A phenylalanine lies along one helix of quinol monooxygenase YgiN, with a lysine, a glutamine and two leucines for neighbours and a pair of histidines on nearby strands. This bacterial enzyme is the target, and the binder is a nanobody.

Target: MKITRHRYTVKPAFVEQNRQNLAEFIAALAATSTPGLSYRVFLEEDGQTFLHLVTSEDDPSAVITGLPSFKKFQSELLASAPVLRPDQVSMSLIATSGESFR

Starting nanobody: QVQLQESGGGLVQPGGSLRLSCAASGFTISDYGMSWVRQAPGEGREWVSYIDAGDGDTYYADSVKGRFTIARDNVKNTLYLLMDSLKSDDTAVYYCARASLKGNPILGWQKLDVWGQGTQVTVSS

Co-folded model of the target and the binder:
Amino acid sequence: MKITRHRYTVKPAFVEQNRQNLAEFIAALAATSTPGLSYRVFLEEDGQTFLHLVTSEDDPSAVITGLPSFKKFQSELLASAPVLRPDQVSMSLIATSGESFR
Amino acid sequence: QVQLQESGGGLVQPGGSLRLSCAASGFTISDYGMSWVRQAPGEGREWVSYIDAGDGDTYYADSVKGRFTIARDNVKNTLYLLMDSLKSDDTAVYYCARASLKGNPILGWQKLDVWGQGTQVTVSS
């Protein structure tokens, strides 16, 4: 199982556009019905910092990067010159109290 | 030793063209996402263009779309920025930079961990 975390902070003027782009991308990703892939997006309390938590059985990069809505999301995010650029971190699950987050 | 070295900057008239080069050593350029970033006098750094690892999908800032082309030559291990229709607003130091992770992470750009020294581009009438 692969787990990655992606965290970035956008400028205030880009927040709503980023939310719309993510909604479009996540809907398209859901429509692929990719087994063993979980893609969750969170907005931190500052209203500008996004965190993506991606869990997959296999490397999901080809499925995700092949979506036109993902390419649009990525292109517009890069062009927006975010305050904190995306940082991808690989993680391991070391403990859980249940499966409510599966 | 991992290094990037830019070249090809200079003085050019508005409407002119330049090709910037970025020679990579100590790593295989096609294994990583690569960026061009520029910094105008008194300003923060501005992302310009990105090419991902492998097959090389390309991305551009809106300010340069249709005028700039990012490319790489895997035999020469060199990244290029082909700049056409240059404007005075393009005046900056241009840096090439390497993404910190091999391959194509889900977000195609990430923390940049290797930077060149930069090359000056000046567009003046």
């Amino acid at each position: 199982m692969k787990i990655t975390r992606h965290r970035y902070t956008v400028k205030p003027a880009f927040v709503e556009q980023n939310r719309q782009n993510l909604a479009e991308f996540i809907a398209a990703l859901a429509a692929t019905s990719t087994p063993g892939l979980s893609y969750r997006v969170f907005l931190e309390e500052d209203g500008q910092t996004f965190l993506h938590l991606v869990t997959s059985e296999d490397d999901p990069s080809a499925v995700i990067t092949g979506l036109p809505s993902f390419k649009k999301f990525q292109s517009e995010l890069l062009a927006s010159a975010p305050v904190l650029r995306p940082d991808q971190v690989s993680m391991s699950l070391i403990a859980t109290s249940g499966e409510s987050f599966r | 030793q991992v290094q990037l070295q830019e070249s090809g900057g200079g003085l050019v008239q508005p409407g002119g063209s330049l090709r910037l080069s970025c020679a990579a050593s100590g790593f295989t350029i096609s294994d990583y996402g690569m960026s061009w970033v520029r910094q105008a006098p008194g300003e923060g750094r501005e992302w310009v263009s990105y090419i991902d690892a492998g097959d090389g999908d390309t991305y551009y800032a809106d300010s340069v779309k249709g005028r700039f082309t990012i490319a790489r030559d895997n035999v020469k291990n060199t990244l290029y920025l082909l700049m056409d229709s240059l404007k005075s607003d393009d005046t900056a130091v241009y840096y090439c930079a390497r993404a910190s992770l091999k391959g194509n992470p889900i977000l195609g750009w990430q923390k940049l961990d290797v930077w060149g020294q930069g090359t000056q581009v000046t567009v003046s009438s």

Every structure and every change in binding here is computed rather than measured. Residues are numbered sequentially along each chain, not by an antibody scheme. Each mutant is made from the running best, initially the starting nanobody, and compared with it.

Would P105T in CDR3 be considered an affinity-maturing change?

Prediction: No, affinity stays about flat. Threonine frees the backbone from proline's ring and adds a hydroxyl, but neither version can be placed reliably on the target. The starting design stays.

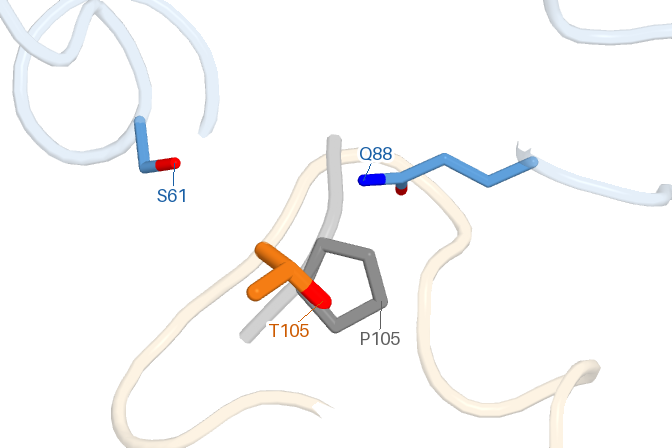
P105T near target Ser61 and Gln88, with the old side chain gray, the new one orange and target residues blue. In every panel, a dashed line is a polar contact in that particular model; the text goes by what most predictions agree on, which may be fewer bonds.

Does Y59H in CDR2, with W109Y and K111R in CDR3, improve binding?

Prediction: No, it makes binding worse. Two aromatic side chains shrink while a positive charge is kept. Without a dependable pose before or after, contacts cannot explain the loss, and the edits are dropped.

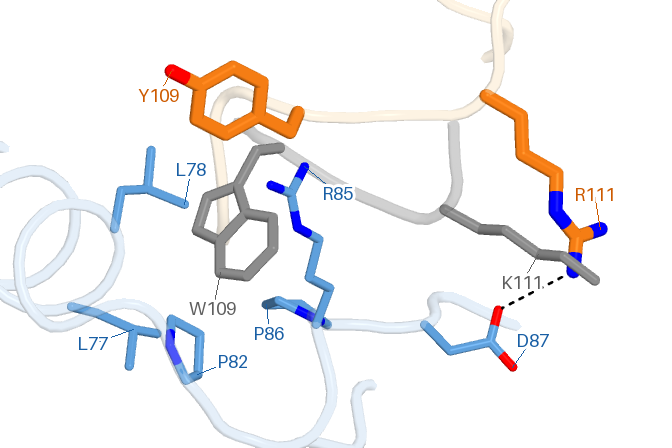
W109Y and K111R with target Leu77, Leu78, Arg85 and Pro86.

Is the CDR3 mutant P105V, L107F, G108A likely to gain or lose affinity?

Prediction: Likely to gain affinity. A well-defined pose emerges. Binder Phe107 nestles among target His6, His52, Phe73, Leu77 and Pro86, and its backbone hydrogen-bonds to target Gln74. Binder Val105 meets target Ser61, while Ala108 makes no lasting contact. A phenyl ring plausibly suits that ring-rich pocket, though this mutant alone cannot assign credit. All three edits carry forward.

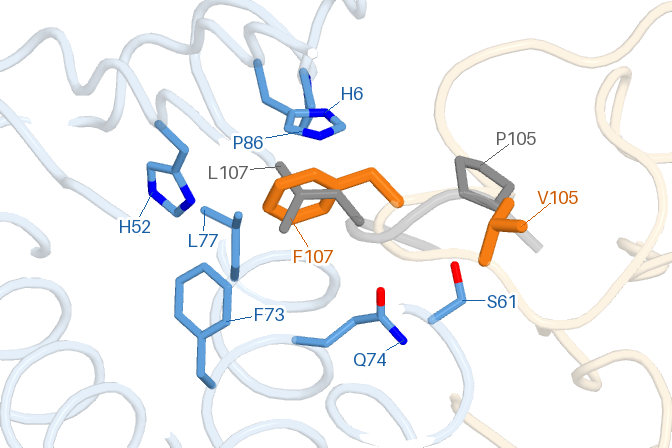
L107F and P105V with target His6, His52, Ser61 and Phe73.

How is the thermodynamic favourability of binding affected by F107L?

Prediction: It goes down sharply. Restoring leucine alone dissolves the defined pose, which isolates the importance of binder Phe107. Leucine is also hydrophobic, so the pocket probably needs the larger, flat ring. Phenylalanine stays.

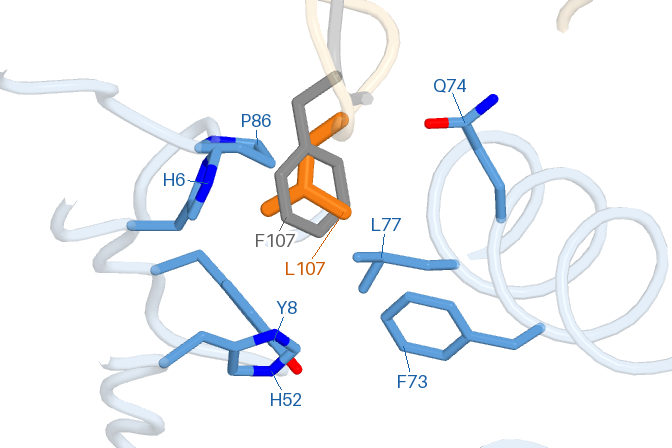
F107L among target His6, His52, Phe73 and Leu77.

Would W109Y on its own count as affinity maturation?

Prediction: No, it erodes affinity. Binder Trp109 spans target Gln74, Leu77, Leu78, Arg85 and Pro86, hydrogen-bonding to Gln74 and, through its backbone, to Arg85. With tyrosine the pose becomes uncertain, perhaps because one ring cannot cover that breadth. Tryptophan is retained.

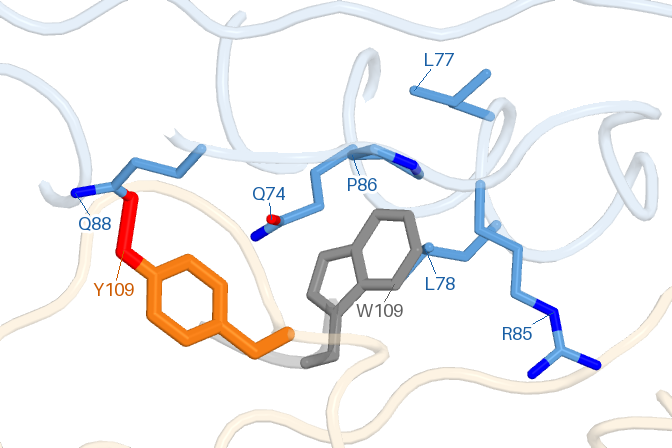
W109Y beside target Gln74, Leu77, Leu78 and Arg85.

Do L101G, N104S and V105S together improve binding?

Prediction: No, they make binding much worse. In the running best's CDR3, Leu101 grazes target Gln88, Asn104 hydrogen-bonds to target Thr65, and Val105 rests on target Ser61. Shrinking all three leaves no reliable pose, possibly through lost packing and a looser loop. None is kept.

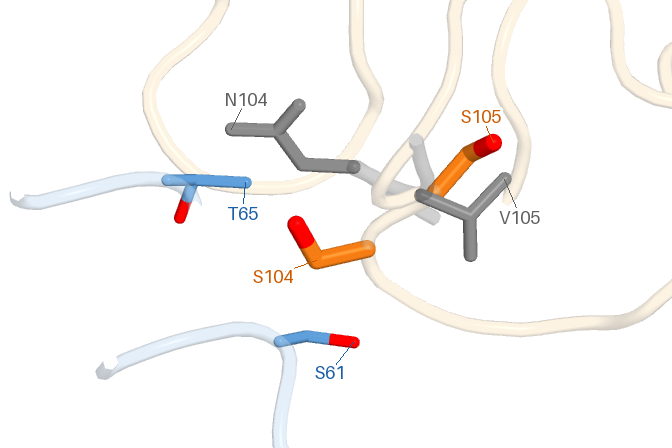
N104S and V105S with target Ser61 and Thr65.

Is the N104K, V105S, Q110L mutant likely to gain or lose affinity?

Prediction: Likely neither; affinity probably holds. Binder Lys104 and Ser105 only brush the target, and the hydrogen bond to target Thr65 goes. Binder position 110 trades target Pro86, Asp87 and Gln88 for His6. Binder Asp62 gains target Ala79, binder Asp57 stops packing against target Lys71, and binder Phe107 picks up target Tyr8 while losing Pro86 and the Gln74 bond. Gains and losses seem to cancel, and the running best is unchanged.

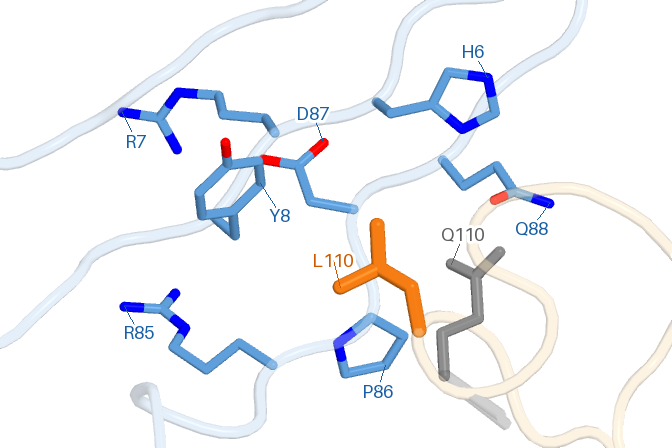
Q110L with target His6, Pro86, Asp87 and Gln88.

How does F107H affect the thermodynamic favourability of binding?

Prediction: It falls steeply. Histidine keeps a flat ring at this CDR3 position, yet the nanobody no longer settles convincingly on the target. Taken with the leucine result, this suggests that the pocket wants a ring that is also nonpolar. Binder Phe107 remains.

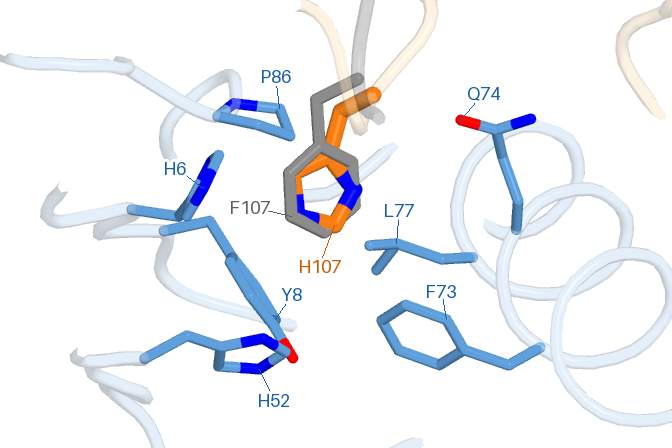
F107H among target His6, Tyr8, His52 and Phe73.

Would Q110K be an affinity-maturing change?

Prediction: No, it erodes affinity severely. Binder Gln110 lies along target Pro86, Asp87 and Gln88, hydrogen-bonding to the Gln88 backbone. Lysine leaves the pose unresolved and is discarded. Its charge may sit badly near target Arg85, despite the neighbouring aspartate.

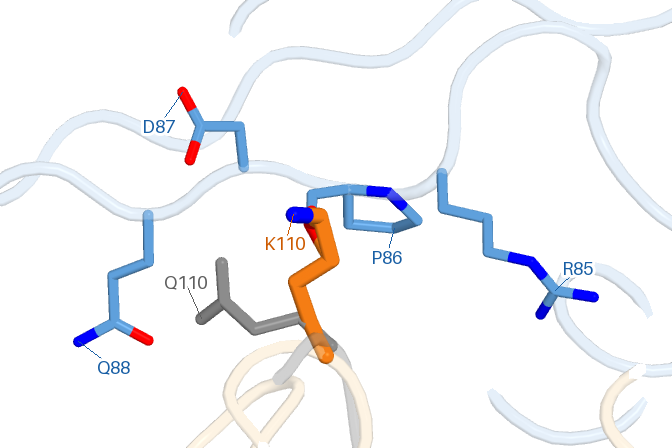
Q110K beside target Arg85, Pro86, Asp87 and Gln88.

Does combining D57E and Y59L in CDR2 with F107L improve binding?

Prediction: No, it makes binding far worse. Beforehand, binder Asp57 forms a salt bridge with target Lys71, and binder Tyr59 lies against the same helix. Afterwards no trustworthy pose remains. F107L is very damaging alone, so little can be learned about its companions. All are dropped.

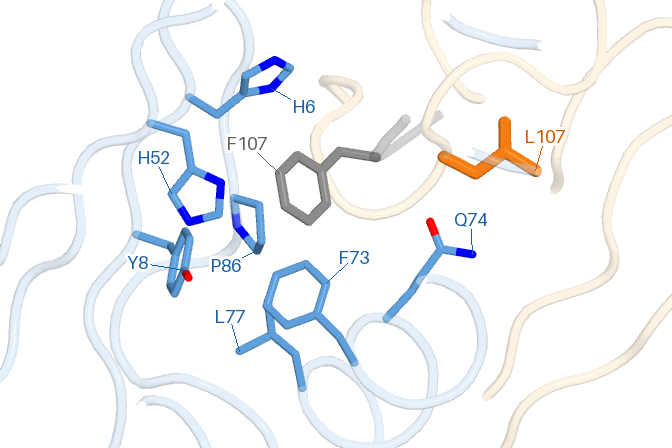
F107L with target His52, Phe73, Leu77 and Pro86.

Is the Y59W mutant likely to gain or lose affinity?

Prediction: Likely to lose a great deal. Binder Tyr59 hydrogen-bonds to target Gln74 and presses against Gln74, Ser75 and Leu78. Tryptophan is bulkier and lacks the hydroxyl, either of which could explain why the pose loses definition. Tyrosine stays.

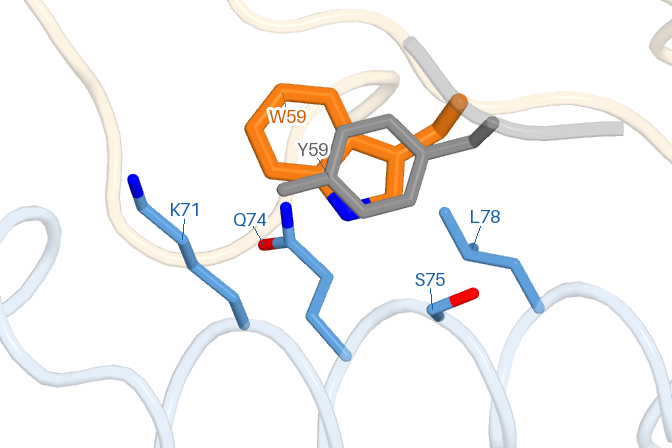
Y59W against target Gln74, Ser75 and Leu78.

How is the thermodynamic favourability of binding affected by K111R alone?

Prediction: It goes up. Binder Lys111 has no persistent contact, whereas arginine, with its broader charged tip, just reaches target Pro86 and Gln88. Framework Asp62 gains packing and a backbone-to-backbone hydrogen bond with target Ala79, and binder Gln110 bonds to the backbone of target Arg7. Some packing against target Lys71 and His6 goes, as does the Thr65 hydrogen bond, so the benefit may reflect a general resettling. Previously discarded in a combination, K111R now carries forward.

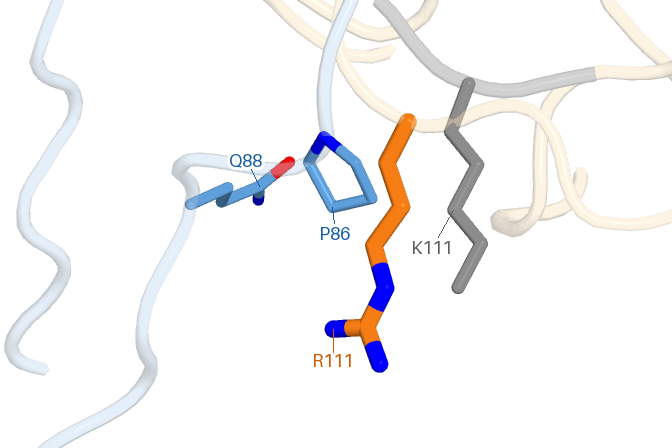
K111R beside target Pro86 and Gln88.

Would Q110A be considered an affinity-maturing change?

Prediction: Yes, it matures affinity. Alanine gives up the bond to target Arg7 and sits against target Pro86. Binder Tyr50 meets target Leu78, binder Ile106 regains target His6, and the backbone of binder Phe107 bonds to target Gln74, although the bond to target Ala79 lapses. A small, uncharged side chain may let its neighbours seat better. The edit is kept.

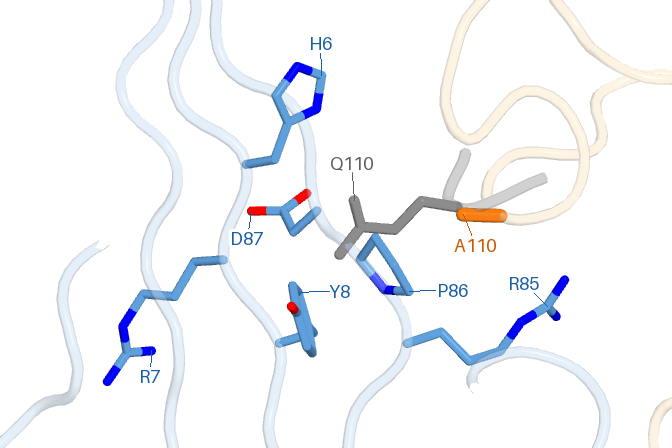
Q110A with target His6, Arg7 and Pro86.

Does D57Y improve binding to the target?

Prediction: Yes. This CDR2 position exchanges a salt bridge with target Lys71 for packing against the same residue. A ring can lie along lysine's hydrocarbon stem, and binder Asp55 still pairs with the charge, which may make the exchange worthwhile. Tyr57 joins the running best.

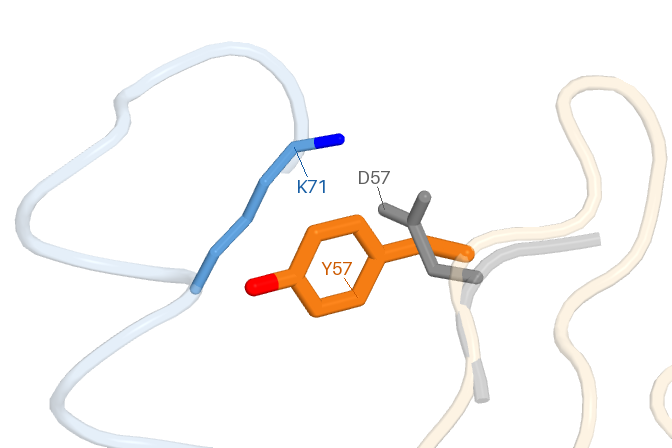
D57Y beside target Lys71.

Is the D55S mutant likely to gain or lose affinity?

Prediction: Likely to lose affinity. Binder Asp55 in CDR2 forms a salt bridge with target Lys71, while the neutral serine finds no steady partner. That lysine apparently still benefits from an acid nearby, and the edit is dropped.

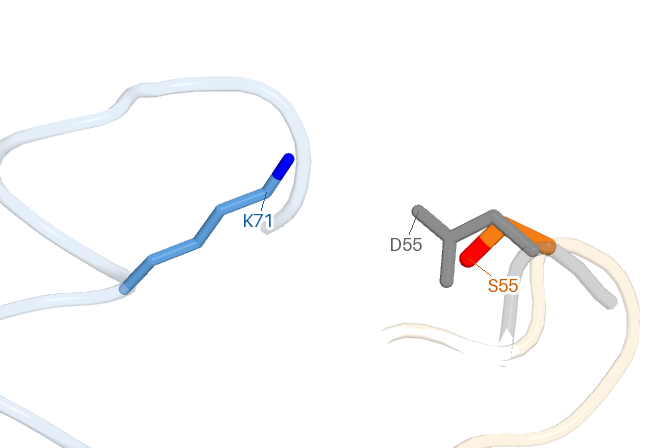
D55S beside target Lys71.

How do M34F in CDR1 and L101S and N104K in CDR3 affect the favourability of binding?

Prediction: It drops greatly. Binder position 34 stays off the target, position 101 loses its light touch on target Gln88, and position 104 moves from target Thr65 to Ser61. Target Gln74 gains a backbone bond from binder Ala108 but loses its bonds to binder Phe107 and Trp109, along with Trp109's packing. The loop seems to shift, though no single edit can be blamed. None is kept.

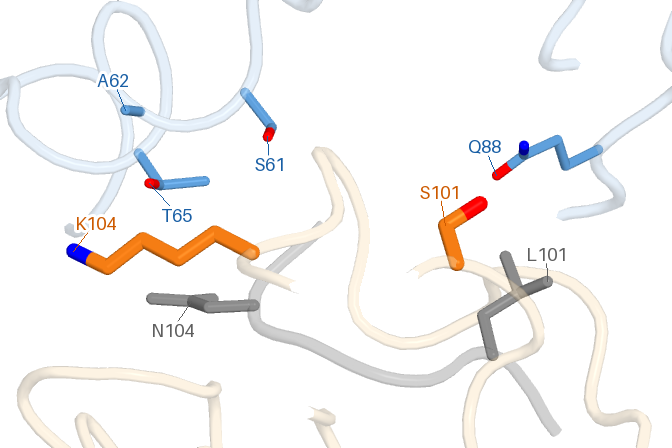
N104K and L101S with target Ser61, Thr65 and Gln88.

Would D52E, A99S and L101E together count as affinity maturation?

Prediction: Yes, they mature affinity. In CDR2, the longer Glu52 makes a salt bridge with target Lys71, where aspartate had no stable contact. In CDR3, position 99 stays off the target, and Glu101 skims target Gln88 as leucine did. Binder Arg111 gains a hydrogen bond to that glutamine, and binder Asp62 engages target Ala79 again. The salt bridge is a plausible cause but is not tested alone. All three edits carry forward.

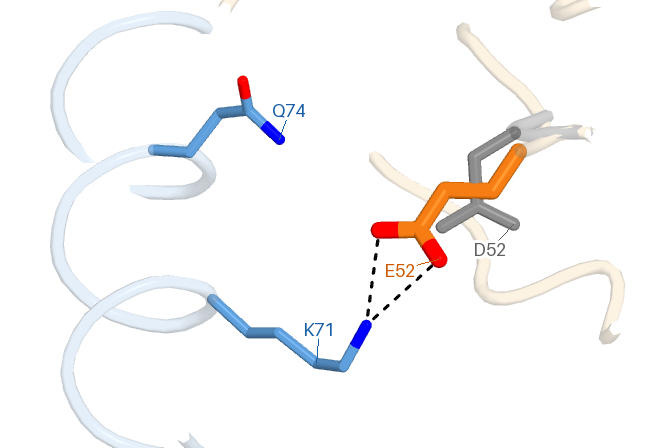
D52E with target Lys71 and Gln74.

Does E101P improve binding to the target?

Prediction: No, it makes binding worse. The faint contact with target Gln88 disappears, as does the hydrogen bond from binder Asn104 to target Thr65, which comes and goes between designs. Proline may bend CDR3 unfavourably, and glutamate stays.

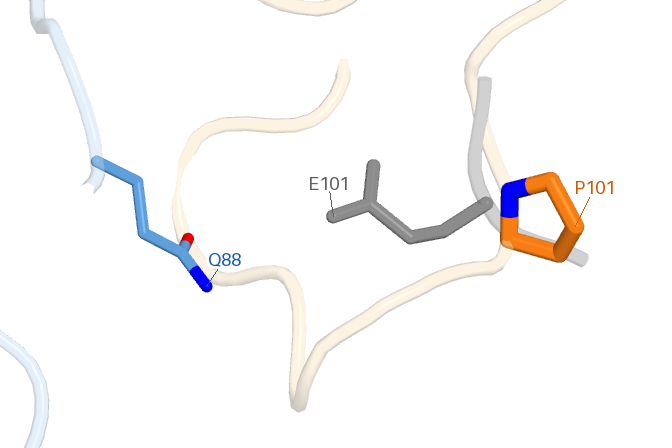
E101P near target Gln88.

The best design overall carries D52E, D57Y, A99S, L101E, P105V, L107F, G108A, Q110A and K111R. It has a confidently modelled interface and is predicted to bind far better than the starting nanobody.

Final nanobody: QVQLQESGGGLVQPGGSLRLSCAASGFTISDYGMSWVRQAPGEGREWVSYIEAGDGYTYYADSVKGRFTIARDNVKNTLYLLMDSLKSDDTAVYYCARSSEKGNVIFAWARLDVWGQGTQVTVSS

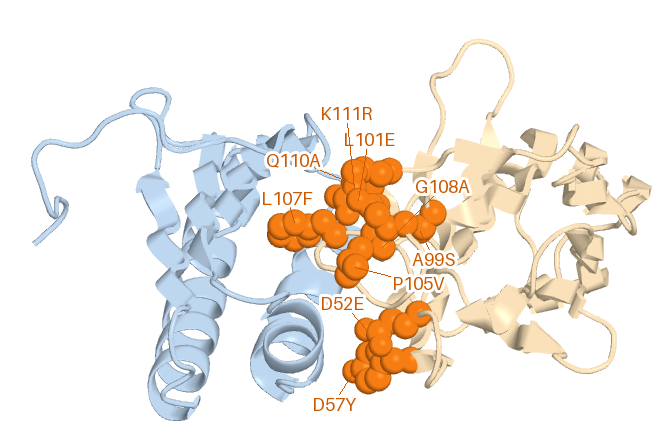
The final complex, with the target pale blue, the binder pale orange and side chains that differ from the start as orange spheres.

Against this target, the predictions favour an interface built on three binder aromatics: Phe107 in the pocket around target His6, His52 and Phe73, Trp109 across target Leu77, Leu78 and Pro86, and Tyr59 along the helix. All three hydrogen-bond to target Gln74. Around target Lys71, they favour acids together with a ring, supplied by binder Glu52, Asp55 and Tyr57. Beside target Pro86 and Gln88, they favour a small residue at binder position 110 and arginine at 111, while binder Asn104, Val105 and Ile106 cover the patch around target Ser61, Ile64 and Thr65.

In the binder, the predictions argue against leucine or histidine at 107, a smaller ring at 109, tryptophan at 59, lysine at 110, proline at 101, removing the acid at 55, and shrinking positions 101, 104 and 105 together.